Engineer: The target is the bacterial large ribosomal subunit protein bL21.

Target sequence: MFAVIQTGGKQYKVASGDVIRVEKLAGEAGAEVVLDQVLMVGDKIGVPVVAGASVKATVVAQARGEKIIVFKKRRRQNSRRKNGHRQDLTILRITDISAG

Starting binder: GEEEEEENDEIILKAFRLLRKAARLAKKGEGSKREFRRILRLLKKELKRLRKENRREFRRIYRRNVKRILKAAGMEDEEEEYIEDE

Structure prediction before any mutation:
Amino acid sequence: MFAVIQTGGKQYKVASGDVIRVEKLAGEAGAEVVLDQVLMVGDKIGVPVVAGASVKATVVAQARGEKIIVFKKRRRQNSRRKNGHRQDLTILRITDISAG
Amino acid sequence: GEEEEEENDEIILKAFRLLRKAARLAKKGEGSKREFRRILRLLKKELKRLRKENRREFRRIYRRNVKRILKAAGMEDEEEEYIEDE
Repeated sequence: MFAVIQTGGKQYKVASGDVIRVEKLAGEAGAEVVLDQVLMVGDKIGVPVVAGASVKATVVAQARGEKIIVFKKRRRQNSRRKNGHRQDLTILRITDISAG
Repeated sequence: GEEEEEENDEIILKAFRLLRKAARLAKKGEGSKREFRRILRLLKKELKRLRKENRREFRRIYRRNVKRILKAAGMEDEEEEYIEDE
């Protein structure tokens, strides 16, 4: 059984045991996170969310994300100031998926 | 291998977004029949790109929700176009 969750404005297909990289969430390694923005689970689709559904995950690590390149503004200019956007990421292990 | 499974996950997410968009429009009583047809045809196209096992997994949620969407949109007469008989 898989679910689709939304966090940080992005959507992720997840199953128990999966490891995903999401937009930064609070928590130290080992902390439990409950993701209540479940858009799909089992045979249910949420509009906006599936009521009563949740996904539990454990924080594996807080990681500094890869640099996101803003193509429209990078014309081979060399600047020592950050013009790109770096995104911090939280690495989660999916531990439980509840359909409610 | 594993790269193919990641590609199929992206296809599943695309299919899910299309299905949810149609479900949202149907729930709000918004959207034209033309818009529903466009969304459902794209959805059907994406499902054909899935591997056989992933397609089976998605089929139950697809059939149930497309039936609901068509009913809400007054398009029950078009069910055979989007849903195969068992």

Analyst: The structures and the changes in binding are all predictions, not measurements.

Engineer: Would swapping L to N at position 13 give me a better binder than I have now?

Analyst: No, it is predicted to be far worse. The binder's L13, in helix 1, rests against V4 and K13 on the target's strands. With asparagine, the binder cannot be placed reliably on the target. A shorter, polar side chain probably makes a poor substitute for leucine's hydrophobic packing. The starting design remains our reference.

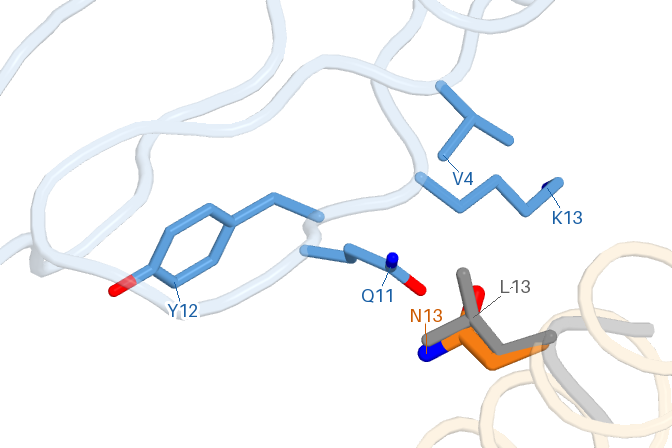
L to N at position 13, overlaid on the reference pose, with the old side chain gray, the new one orange, and target V4, Q11, Y12 and K13 blue. Only one of the repeated predictions is pictured each time, with dashes for its possible hydrogen bonds; the text follows the consensus of the predictions, so the two can differ.

Engineer: I'm thinking about R to I at position 24. Worth it?

Analyst: Not for binding; no real change is expected. Both arginine and isoleucine lie against V47 in a target loop, which suggests that this contact needs only a stretch of hydrocarbon. The reference keeps R24.

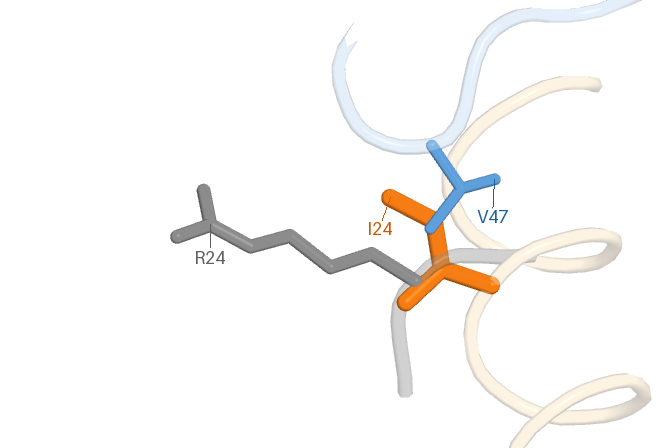
R to I at position 24, beside target V47.

Engineer: Would L to F at position 13 disrupt binding?

Analyst: Yes, binding is predicted to weaken. Leucine's fit against target V4 and K13 gives way to an uncertain binding arrangement. Phenylalanine is hydrophobic too, so taken with the asparagine mutant, this suggests that size and shape matter here as well. Leucine stays.

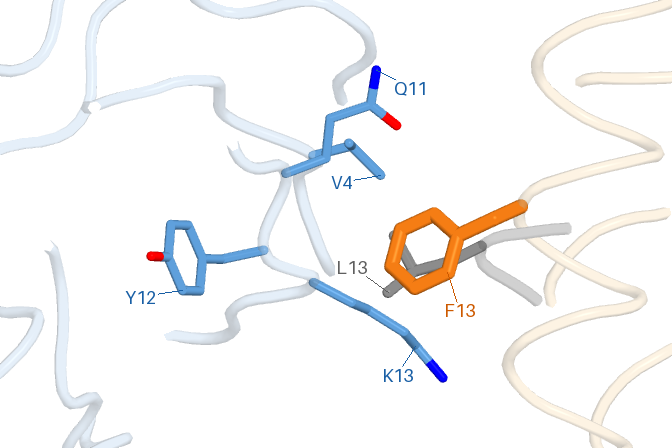
L to F at position 13, with target V4, Q11, Y12 and K13.

Engineer: What's the effect of E to D at position 57?

Analyst: Neutral, by prediction. This helix 3 residue touches the target's F2 as either glutamate or aspartate, so the contact seems to tolerate a side chain one carbon shorter. The reference is unchanged.

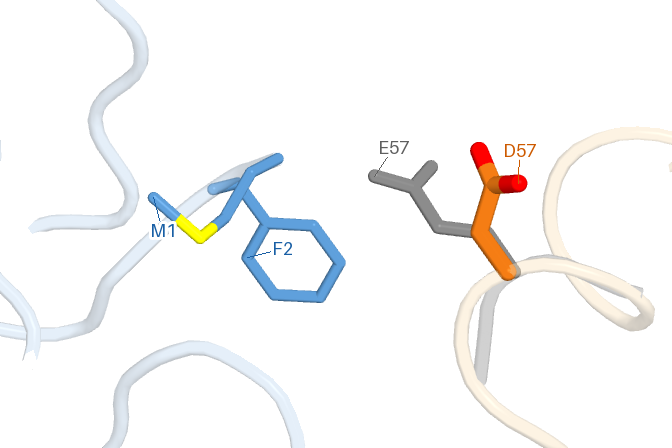
E to D at position 57, near target M1 and F2.

Engineer: Would ordering L to F at position 13 with R to F at position 17 get me a better binder?

Analyst: No, a worse one is expected. In the reference, L13 meets target V4 and K13, while R17 hydrogen-bonds to target Q11. The mutant has no dependable placement. Phenylalanine cannot make that hydrogen bond, but the swap at 13 is already unfavorable alone, so the cost at 17 is unclear. Neither is kept.

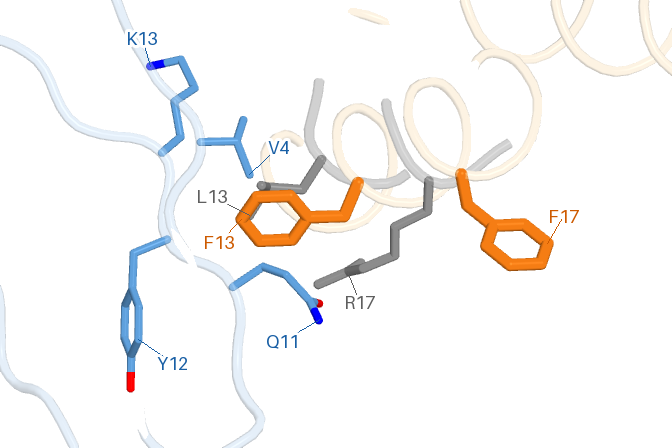
L to F at position 13 and R to F at position 17, with target V4, Q11, Y12 and K13.

Engineer: Is F to Y at position 16 worth trying?

Analyst: Probably not; binding is predicted to fall. The binder's F16 sits on a hydrophobic patch made by target V4, L39 and M40, and with tyrosine the complex becomes uncertain. The only addition is a hydroxyl, which may be costly to bury without a hydrogen-bond partner. Phenylalanine stays.

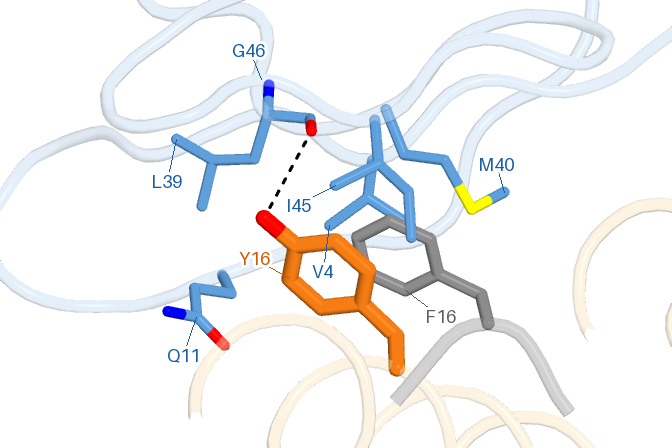
F to Y at position 16, among target residues including V4, L39, M40 and I45.

Engineer: Would I to P at position 12 disrupt binding?

Analyst: Yes, modelled binding suffers. The binder's I12 contacts target F2 and K13, whereas proline holds no consistent contact. Binder D9 also loses its salt bridge to target K13, although binder L13 picks up target Q11. Proline lacks the backbone NH that a helix uses for hydrogen bonding, so it may distort this part of helix 1. The swap is dropped.

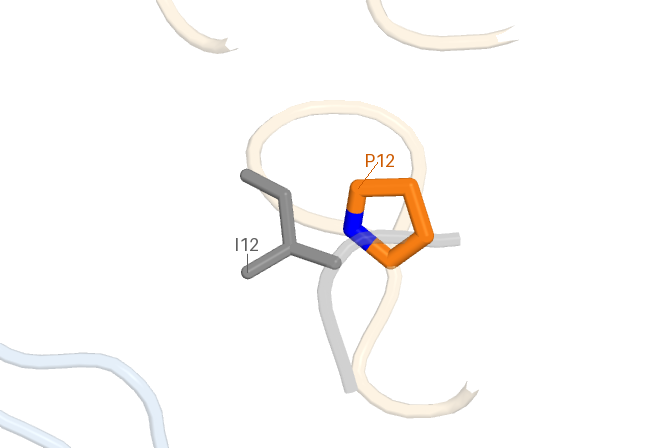
I to P at position 12, with the old binder overlaid on the new pose and no target residue near enough to draw.

Engineer: What does D to Q at position 9 do to binding?

Analyst: Little, as computed. Glutamine still leans on target K13 but gives up aspartate's salt bridge to it, while binder L13 gains contact with target Q11. Either the charge pair contributes little or the new packing offsets its loss. The reference keeps D9.

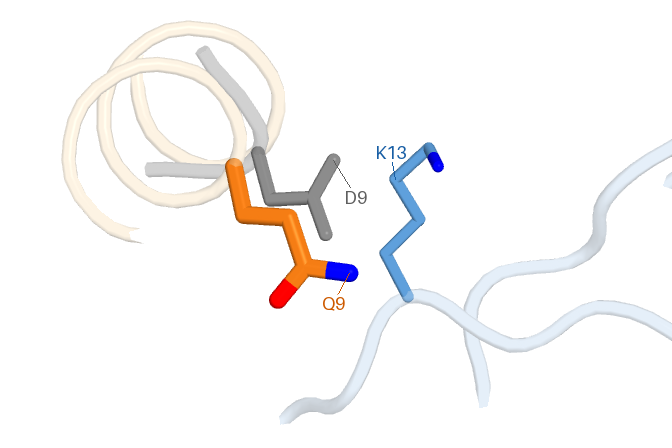
D to Q at position 9, beside target K13.

Engineer: Would I get a better binder with L to R at position 19, A to G at position 23 and R to K at position 24?

Analyst: No, the prediction is far worse. The reference's L19 covers target I45, its A23 grazes target V47, and its R24 rests on that same valine. The mutant finds no convincing position on the target. Arginine may bring charge onto a hydrophobic surface, and glycine may loosen the helix, but their effects cannot be separated. None of the swaps is kept.

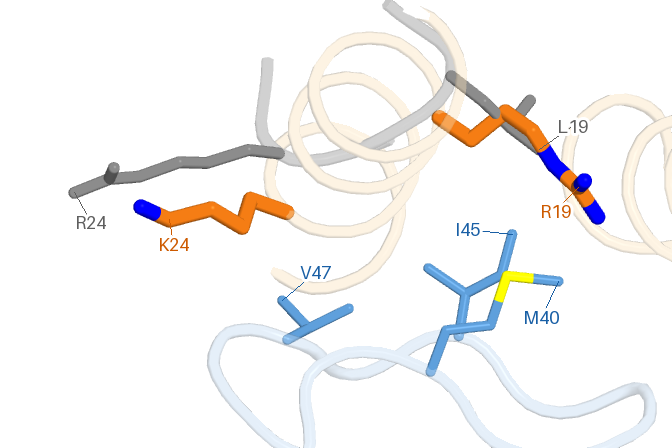
L to R at position 19 and R to K at position 24, with target M40, I45 and V47.

Engineer: I'm considering I to V at position 61. Worth it?

Analyst: Probably, yes. A gain in binding is predicted. In helix 3, isoleucine touches target M40, D43 and I45, while valine touches M40, D43 and K44. Binder F16 now reaches target I45, and binder F58 reaches target M40. Trimming one carbon may let nearby hydrophobic side chains settle more closely onto the target. This mutant becomes the reference.

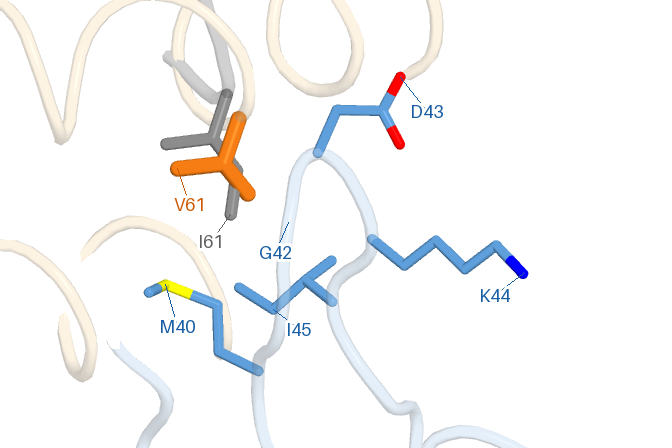
I to V at position 61, with target M40, G42, D43, K44 and I45.

Engineer: Would E to V at position 57, F to L at position 58 and N to D at position 65 disrupt binding?

Analyst: Yes, severely, according to the prediction, and the mutant's contacts are too uncertain to describe. In the reference, E57 meets target F2, F58 meets target M40, and N65 touches target I45 while hydrogen-bonding to the backbone of target D43. Aspartate lacks asparagine's hydrogen-bond donor and could be repelled by D43, though either of the other swaps might also be responsible. The reference stands.

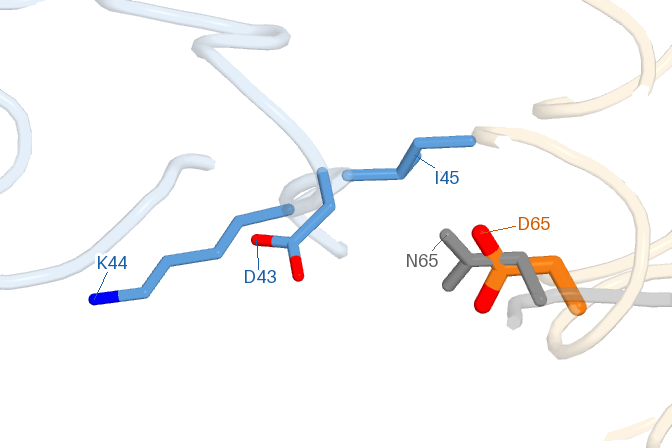
N to D at position 65, with target D43, K44 and I45.

Engineer: What's the effect of A to V at position 23 plus E to Q at position 86?

Analyst: Positive, as modelled. Alanine only brushes target I45 and V47, while the larger valine sits against both, although binder F58 loses its contact with target M40. Binder position 86, in a loop, makes no lasting contact before or after. Fuller hydrophobic packing at 23 is a plausible explanation, but neither swap is seen alone. Both enter the reference.

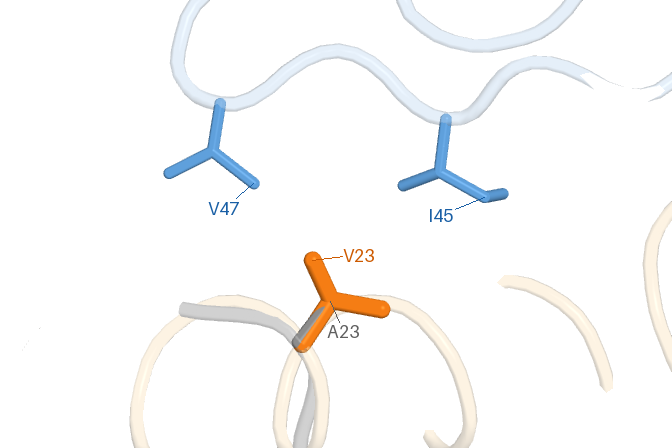
A to V at position 23, beside target I45 and V47.

Engineer: Would ordering R to K at position 64 give me a better binder?

Analyst: No, an equivalent one is predicted. Lysine lies against target D43 and forms a salt bridge with it, just as arginine does, so either positive side chain appears to serve. The reference keeps R64.

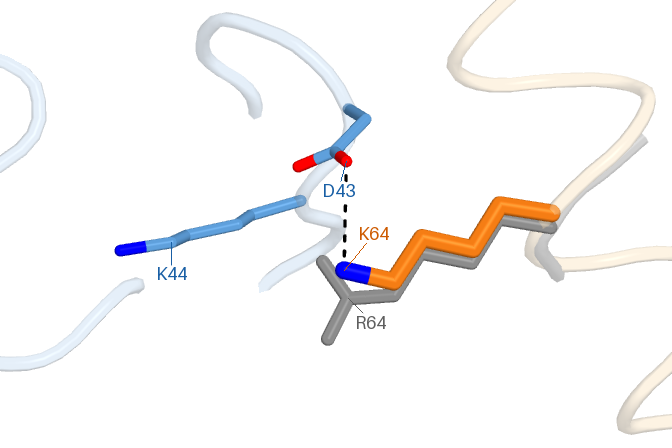
R to K at position 64, near target D43 and K44.

Engineer: How about R to H at position 20, L to T at position 43 and R to K at position 64? Worth it?

Analyst: Probably not; weaker binding is expected. Binder R20 contacts target L39 and I45 and hydrogen-bonds to the target backbone at G46 and P48. The shorter histidine retains only I45 and G46. Binder K64 keeps the salt bridge to target D43 but loses the packing. Elsewhere, binder E57 gains a hydrogen bond to the backbone of target F2, and binder F58 regains target M40.

Since the lysine swap is neutral alone, suspicion falls on the others. Histidine may lack the reach, or threonine may unsettle helix 2, although binder position 43 has no stable target contact in either form. The reference stays as it is.

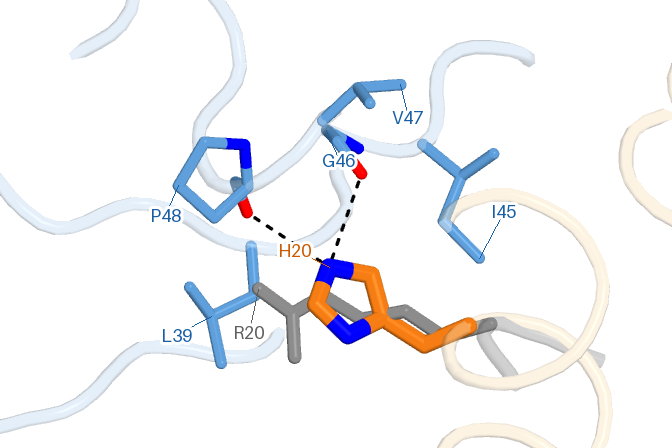
R to H at position 20, with target L39, I45, G46, V47 and P48.

Engineer: Would R to I at position 24, K to R at position 67 and I to M at position 83 disrupt binding?

Analyst: No, they are predicted to enhance it. Isoleucine keeps arginine's contact with target V47, and binder positions 67 and 83 make no regular target contact before or after. Binder R20 loses its packing with target L39, and binder K27 loses its hydrogen bond to the backbone of target V47. These contacts don't explain the gain, and the swap at 24 is neutral alone in the starting design. All three go into the reference.

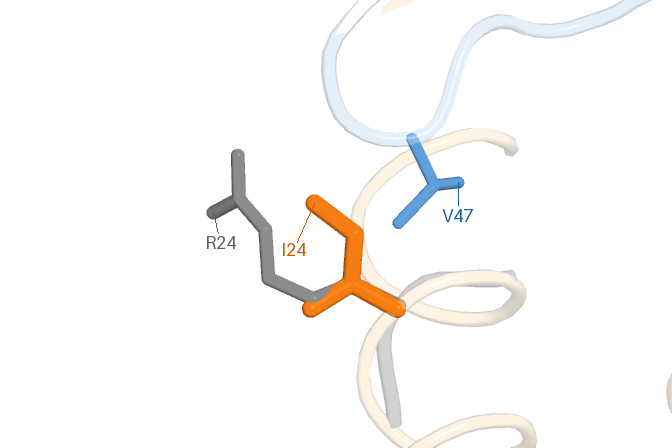
R to I at position 24, next to target V47.

Engineer: What's the effect of K to E at position 27?

Analyst: Neutral, in the prediction. Lysine rests on target V47, whereas glutamate hardly reaches it. That suggests neither this contact nor the positive charge matters much, and the reference keeps K27.

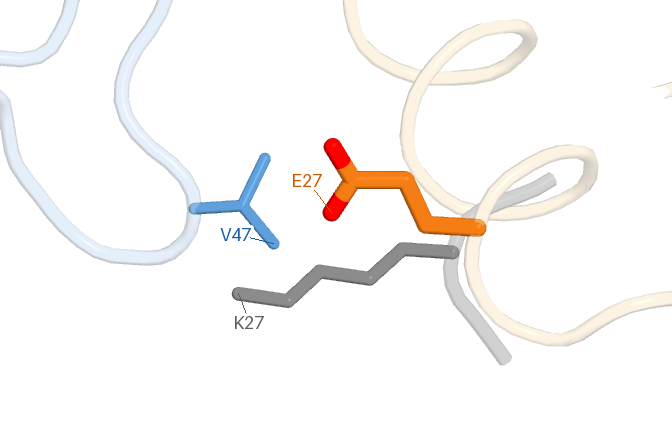
K to E at position 27, near target V47.

Engineer: Which design comes out best overall?

Analyst: The current reference, which is predicted to bind far better than the start, with a confidently modelled interface. It carries A to V at position 23, R to I at position 24, I to V at position 61, K to R at position 67, I to M at position 83 and E to Q at position 86.

Final binder: GEEEEEENDEIILKAFRLLRKAVILAKKGEGSKREFRRILRLLKKELKRLRKENRREFRRVYRRNVRRILKAAGMEDEEEEYMEDQ

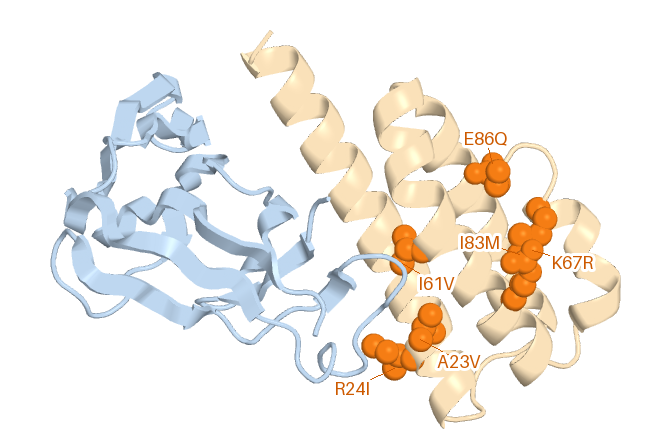
The whole final complex, with the target pale blue, the binder pale orange and side chains that differ from the start as orange spheres.

Engineer: So what does this target want from a binder?

Analyst: The predictions favor closely fitted hydrophobic side chains on helices 1 and 3. Binder I12 covers target F2 and K13, L13 covers target V4, Q11 and K13, and F16 spans target V4, L39, M40 and I45. Binder L19, V23 and I24 line the target loop at I45 and V47. At binder position 61, facing target M40, D43 and I45, valine is favored over isoleucine.

Around that core, the favored design has polar side chains. Its R17 hydrogen-bonds to target Q11, its R20 to the target backbone at G46 and P48, and its N65 to the backbone of target D43. Arginine or lysine at 64 pairs with that aspartate's charge. Binder positions 9, 24, 27 and 57 each tolerate the single swap tried there.

The predictions argue against asparagine or phenylalanine at 13, tyrosine at 16 and proline at 12. With less certainty, because these swaps come in combinations, they also discourage arginine at 19, histidine at 20, glycine at 23 and aspartate at 65.